Minibinder variants against an archaeal ArsR family transcriptional regulator

Target sequence: MYRVFTVPGHIRIVNDPVELVPLLMTFNDPNFKKVYELLNKSWMTENEIRAQIDEECVPLCLQILKKGNLVEEQWRMPKPGKKPEKEFRATYNKFRANFQCNLSDLSDILYIALSNDENLRNVVENIEGELNKGNSSINDLSRKYSISPVFIKGLAKRITHMDVKGQGLVLLDTGR

Starting binder sequence: GEEEKQRIFRLYLAAFKELSRQMNEAEDRGDKAAIERASDAFVRLIDNLAARLGSPKDPAEFYVYARRNQ

In silico complex, binder last:
């Protein structure tokens, strides 16, 4: 096994309050926090992480870290005769919030980040239903369900098969 | 020598970076055939590089060159 020597930590500058969602999810969960701490030390593949943290949450954790721009990813140069694998590294050890927002938006961010999946199920299913009908406008969804655009964008930072594209919301093909 | 190994590795690193870009693009569009072609090209590139450097017996030396230039 080889590794990069310790690199000085960097500051994750957060200019949009919805970017707090992946940060909060990561550091509020003991297993996600362990994954982050491993990746802060060295480049690791998902299989290498799972060898040290035998939890089913590791794939989800990596997806949330990617949503938050909290990891870098690259193809690891394989050993001769082996297929390539993705490897990940987390380099931030500080963050700086550089924004202001309404306290109601902060409340929505905390709710989205800290609620369990069951609490979010109905709103996620409603939004998925509209997306499948072709109704992808964030403003229209906001009016229809009486939720803020920040709420919708925050959901897209938690729900791994959703993403913001322009003024709309899209469903991603996760290959499952 | 070392200078010659570095030159060879830099040529192969450029090809590796282009294959990485092609793989990422193929993944983004869900093109499974392109993913497999890029994966096979990775294997061939690395096998060829290892043969030119004469180093399949010392994984640490190979990884030093790979990590220094990736």

All structures and binding effects described here are computed, and none has been measured in a laboratory.

1. The first mutant has lysine in place of both Glu27 and Arg67 of the binder. Glu27, on helix 1, lies against target Trp75 and forms a salt bridge with target Lys86. Arg67, on helix 3, touches target Trp43 and pairs with target Glu87. The prediction is that these changes weaken binding. The mutant cannot be placed reliably on the target. A positive charge facing Lys86 is a likely cause, though neither change is tested alone.

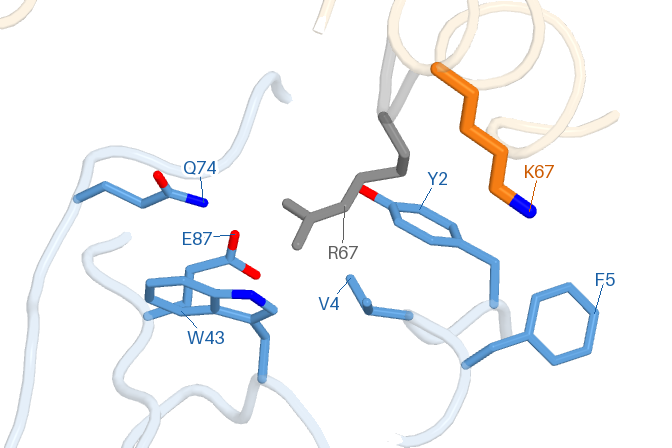
Lysine in place of Arg67, overlaid on the earlier pose near target Trp43, Gln74 and Glu87, with the old side chain gray, the new one orange and target residues blue. Dashes in these pictures mark polar contacts in a single prediction; only those that persist from model to model count as bonds in the text.

2. This mutant has aspartate in place of Asn24, which hydrogen-bonds to target Trp75, and alanine in place of Glu27, the partner of target Lys86. With both changes, the binder is expected to bind worse than the parent sequence, which is still the starting design. Its position on the target is uncertain. Alanine cannot form the salt bridge and aspartate lacks the amide donor of asparagine, so either could be responsible.

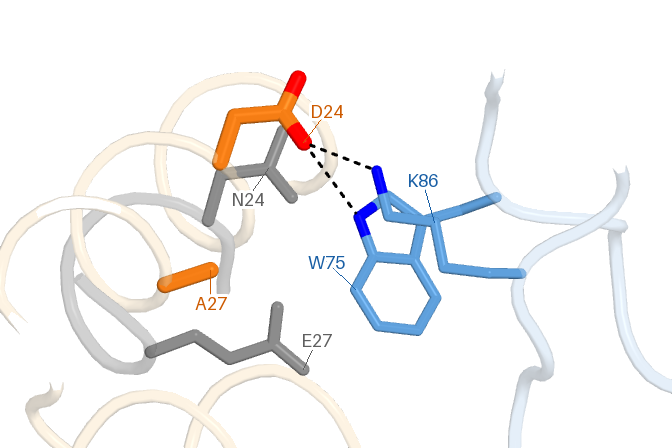
Aspartate in place of Asn24 and alanine in place of Glu27, with target Trp75 and Lys86.

3. Helix 2 takes leucine in place of Ile35, which has no stable target contact, and alanine in place of Ser39, which rests on target Pro84. Compared with the parent sequence, the mutant shows a gain in predicted affinity. Leu35 reaches target Trp75, Ala39 stays on Pro84, and binder Met23 joins it there. Binder Glu27 and Arg67 lose their packing against target Trp75 and Trp43, respectively. A more nonpolar surface probably suits the rings of Trp75 and Pro84, although the credit cannot be divided. Both changes carry forward.

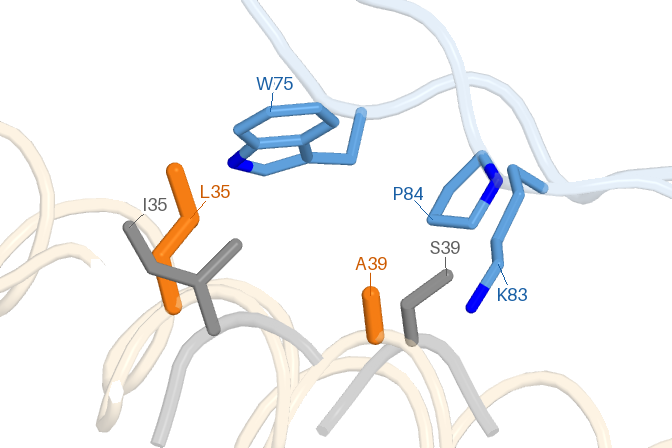
Leucine in place of Ile35 and alanine in place of Ser39, with target Trp75, Lys83 and Pro84.

4. The binder receives leucine in place of Glu27, which pairs with target Lys86, and valine in place of Ile46, a helix 2 residue touching target Pro80. The computed result is impaired binding, and no dependable pose emerges. Loss of the salt bridge, the shorter reach of valine, or both could account for it.

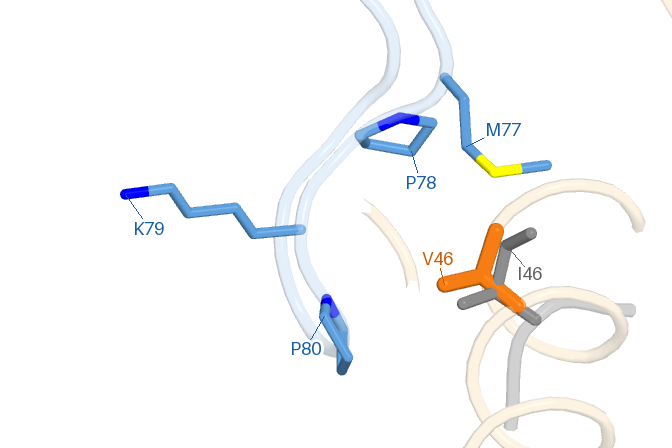
Valine in place of Ile46, beside target residues Met77 to Pro80.

5. Valine goes in place of Met23, which extends from helix 1 to target Trp75 and Pro84. This change is predicted to weaken binding greatly, and it leaves the bound arrangement unresolved. A long, flexible methionine can touch both rings at once, whereas valine probably falls short and is also less suited to a helix.

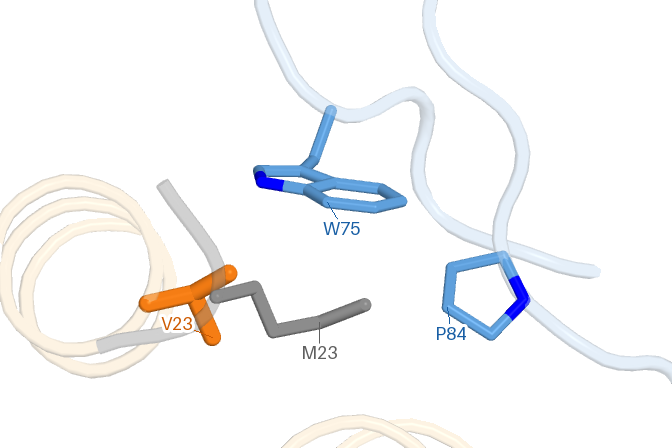
Valine in place of Met23, with target Trp75 and Pro84.

6. Helix 3 takes methionine in place of Pro59, which sits against target Pro80. With methionine there, the binder is expected to bind better. Met59 itself only grazes Pro80, but binder Asp47 and Tyr63 gain hydrogen bonds to the target backbone at Gly81 and Pro78, respectively. The benefit may be indirect, with removal of the rigid proline letting the helices settle against this target loop. Met59 joins the parent sequence.

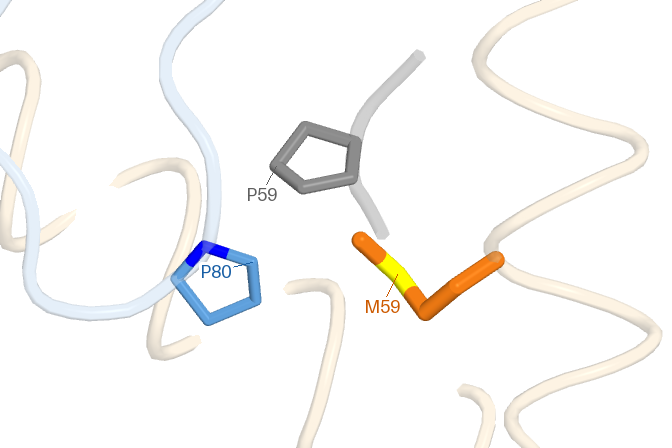
Methionine in place of Pro59 near target Pro80, with the old binder overlaid on the new pose.

7. This mutant has lysine in place of Ile46, which now contacts target Met77, Pro78 and Pro80. Relative to the parent sequence, it shows a loss of modelled affinity. Lys46 keeps Met77 and Pro78 but gives up Pro80. Binder Asp47 loses its hydrogen bond, and binder Phe16 and Val43 leave target Arg76 and Lys83, although binder Leu35 and Phe42 gain some packing. A charged side chain probably fits this nonpolar patch poorly.

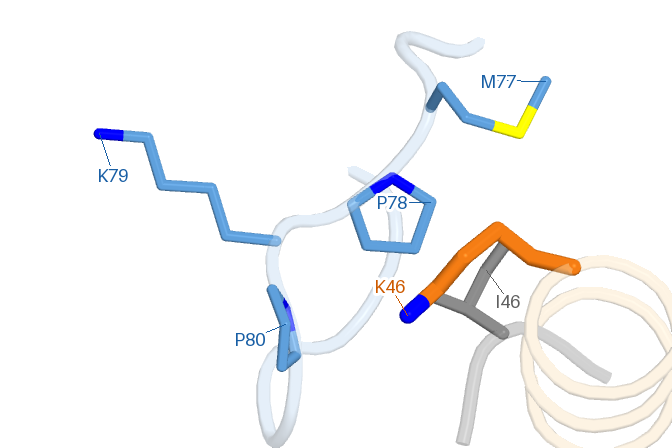
Lysine in place of Ile46, with target Met77, Pro78, Lys79 and Pro80.

8. The change is histidine in place of Arg67, which forms a salt bridge with target Glu87 while lying near the like charge of target Arg76. Weaker binding is predicted to follow. His67 makes no lasting contact, and binder Val43 comes away from target Lys83. Histidine is shorter and mostly neutral, so it presumably cannot maintain the pairing with Glu87.

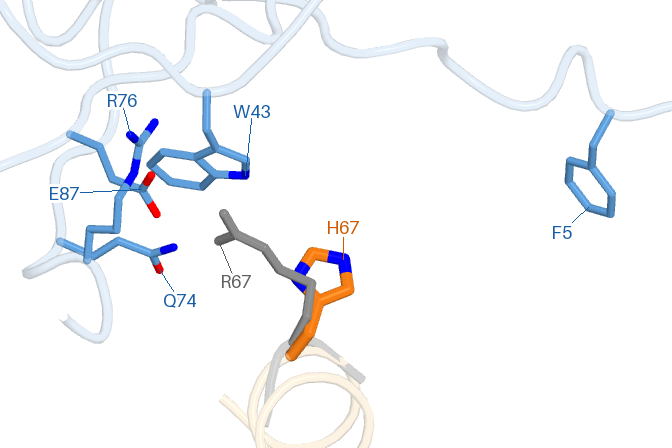
Histidine in place of Arg67, with target Trp43, Arg76 and Glu87 among the residues drawn.

9. Tyrosine goes in place of Met59, which only brushes target Pro80. The expectation is that this weakens binding. Tyr59 lies against Pro80 and hydrogen-bonds to the backbone of target Pro78, and binder Gln70 reaches target Gln74. However, binder Tyr63 loses both its hydrogen bond and its packing at Pro78, and binder Phe16 leaves target Arg76. The new tyrosine seems to displace a neighbour that was better positioned for the same site.

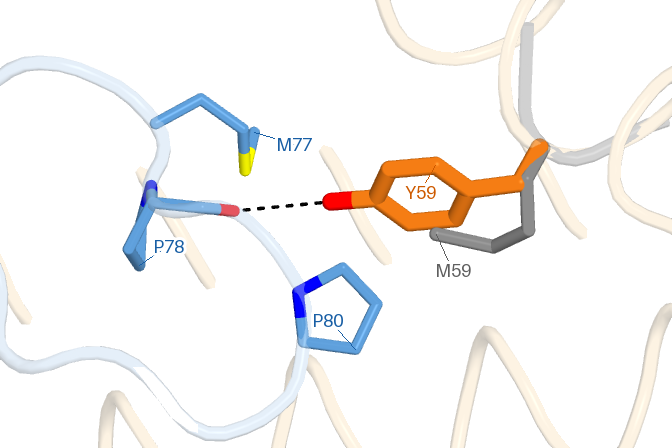
Tyrosine in place of Met59, with target Met77, Pro78 and Pro80.

10. Helix 3 takes tryptophan in place of Tyr63, which covers target Met77, Pro78 and Lys79 and hydrogen-bonds to the Pro78 backbone. With this change, the binder is predicted to bind less well. Trp63 retains only the Met77 contact. The larger ring has no hydroxyl and apparently cannot follow the loop as tyrosine does.

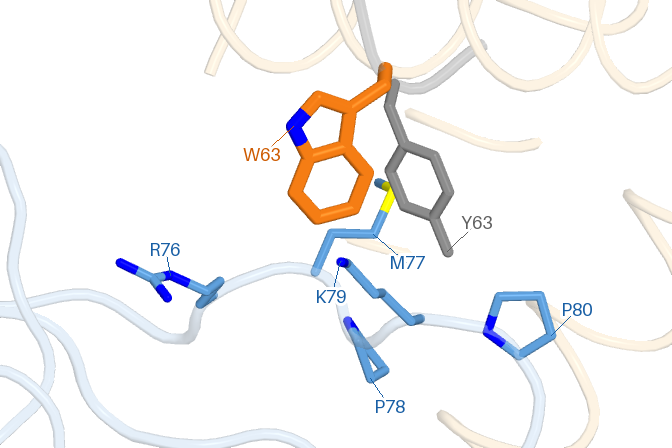
Tryptophan in place of Tyr63, beside target residues Arg76 to Pro80.

11. This mutant has methionine in place of Arg67, the partner of target Glu87 and neighbour of target Arg76. Against the parent sequence, its computed affinity is lower. Met67 finds no consistent contact with the target. As with histidine, losing the salt bridge appears to cost more than is saved by easing repulsion from Arg76, and a long neutral chain does not compensate.

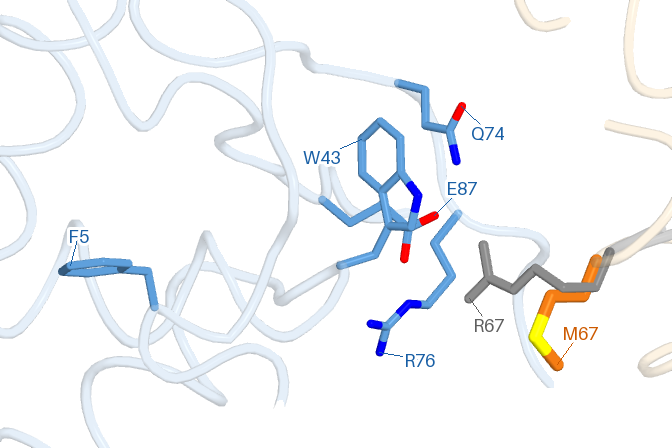
Methionine in place of Arg67, near target Trp43, Gln74, Arg76 and Glu87.

12. The binder receives phenylalanine in place of Ile46 and tryptophan in place of Tyr63. Between them, the old residues cover target Met77 through Pro80 and supply a hydrogen bond to Pro78. The predicted result is a severe impairment of binding, with no trustworthy pose. Tryptophan alone does less harm, so phenylalanine probably adds to the damage, perhaps because two enlarged side chains crowd the same loop.

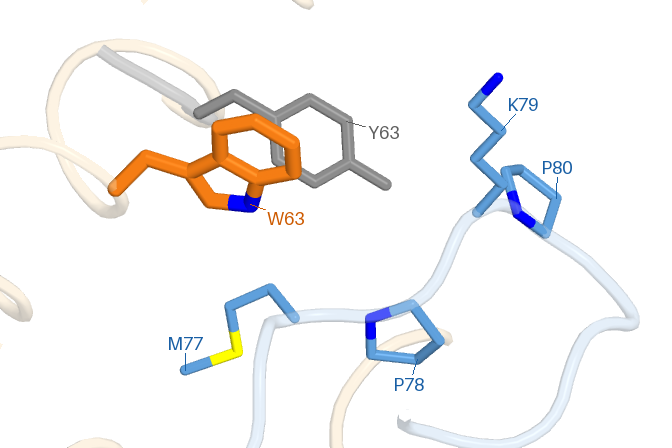
Tryptophan in place of Tyr63 in the double mutant, with target Met77, Pro78, Lys79 and Pro80.

13. Helix 3 takes valine in place of Phe62, which touches target Met77, and tryptophan in place of Arg68, which has no regular target contact. The prediction is that binding stays about the same. Neither new residue engages the target, but binder Ala66 picks up Met77, while binder Met59 and Arg67 settle against target Pro80 and Trp43. These contacts may offset the missing phenyl ring. The parent sequence is retained.

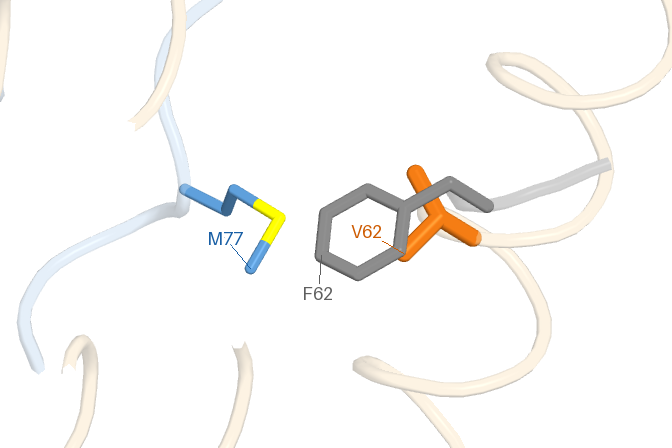
Valine in place of Phe62, with target Met77.

14. Aspartate goes in place of Phe16, a helix 1 residue lying against target Arg76 and Met77. With aspartate there, the binder is expected to bind about as well as before. Asp16 still touches Met77, as binder Phe42 and Ala66 now do, while binder Gln70 loses a hydrogen bond to the backbone of target Trp75. Shared coverage of Met77 may cushion so drastic a change, though the contacts do not fully explain it. The change is not kept.

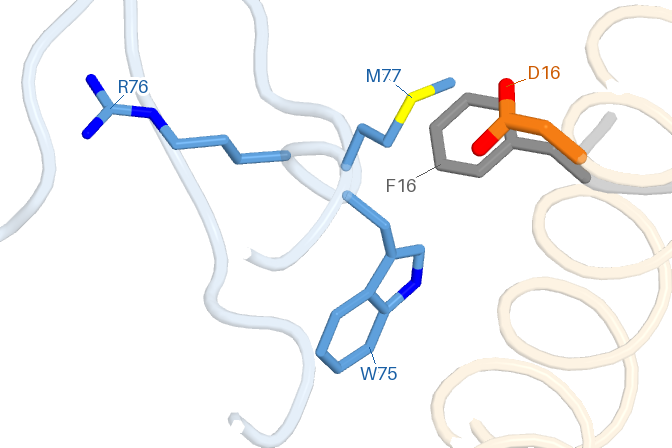
Aspartate in place of Phe16, with target Trp75, Arg76 and Met77.

15. This mutant has valine in place of Phe42, which contacts target Trp75, Pro78 and Pro84 from helix 2. In comparison with the parent sequence, it shows a gain in predicted affinity. Val42 keeps both prolines and releases Trp75, which binder Phe16 and Leu35 now reach. The smaller side chain plausibly lets its neighbours close around the tryptophan. Val42 carries forward.

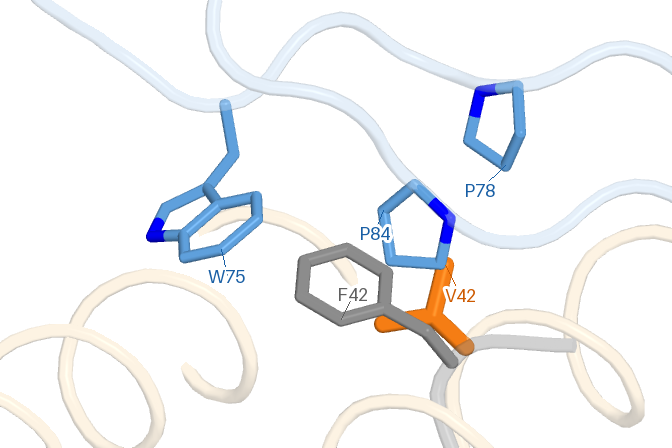
Valine in place of Phe42, with target Trp75, Pro78 and Pro84.

16. The change is glutamine in place of Asp40, which forms a salt bridge from helix 2 to target Lys83. No net effect on binding is predicted. Gln40 makes only glancing contact with Lys83, suggesting that this salt bridge contributes little, perhaps because water competes for both charges. Asp40 stays.

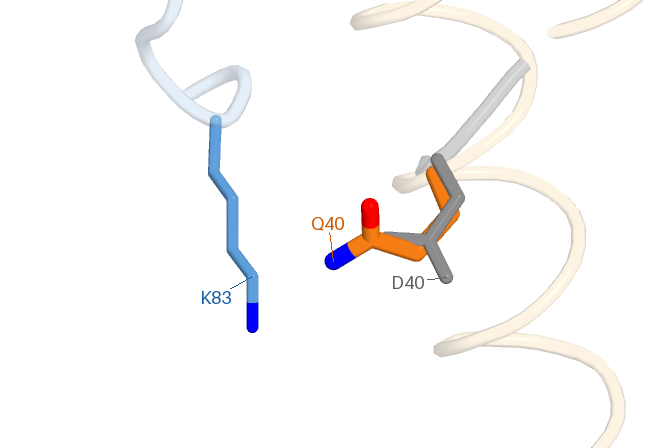
Glutamine in place of Asp40, with target Lys83.

The best design overall is mutant 15, which carries Leu35, Ala39, Val42 and Met59. It is predicted to bind far better than the starting design, and its interface is modelled with confidence.

Final binder sequence: GEEEKQRIFRLYLAAFKELSRQMNEAEDRGDKAALERAADAVVRLIDNLAARLGSPKDMAEFYVYARRNQ

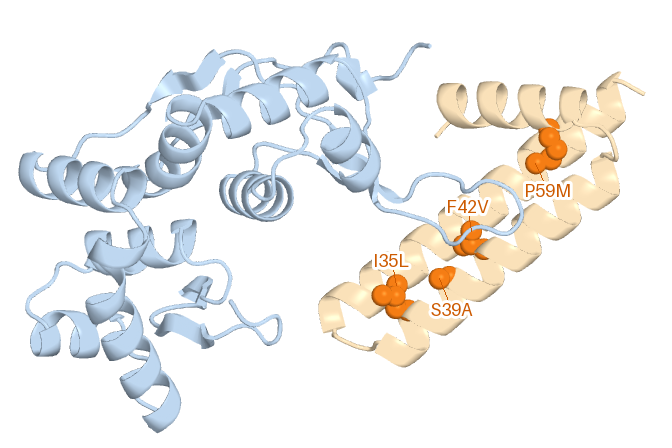
The whole final complex, with the target pale blue, the binder pale orange and side chains that differ from the start shown as orange spheres.

The predictions favor a closely fitted nonpolar surface around target Trp75 and the loop from Met77 to Pro84. On the binder, that means a long methionine at 23, leucine at 35 together with alanine at 39, a compact valine at 42 and isoleucine at 46. Position 63 is better served by tyrosine, which can hydrogen-bond to the loop backbone, than by tryptophan. At 59, methionine is preferred to proline or tyrosine, apparently because it allows that hydrogen bond to form.

Among polar contacts, the predictions favor keeping binder Arg67 opposite target Glu87. They also support binder Asn24 beside target Trp75 and binder Glu27 opposite target Lys86, though these are changed only in double mutants. Binder positions 16, 40, 62 and 68 tolerate the replacements tried. The changes to avoid are a short branched residue at 23, a positive charge or probably an aromatic ring at 46, extra aromatic bulk at 59 or 63, and loss of the positive charge at 67.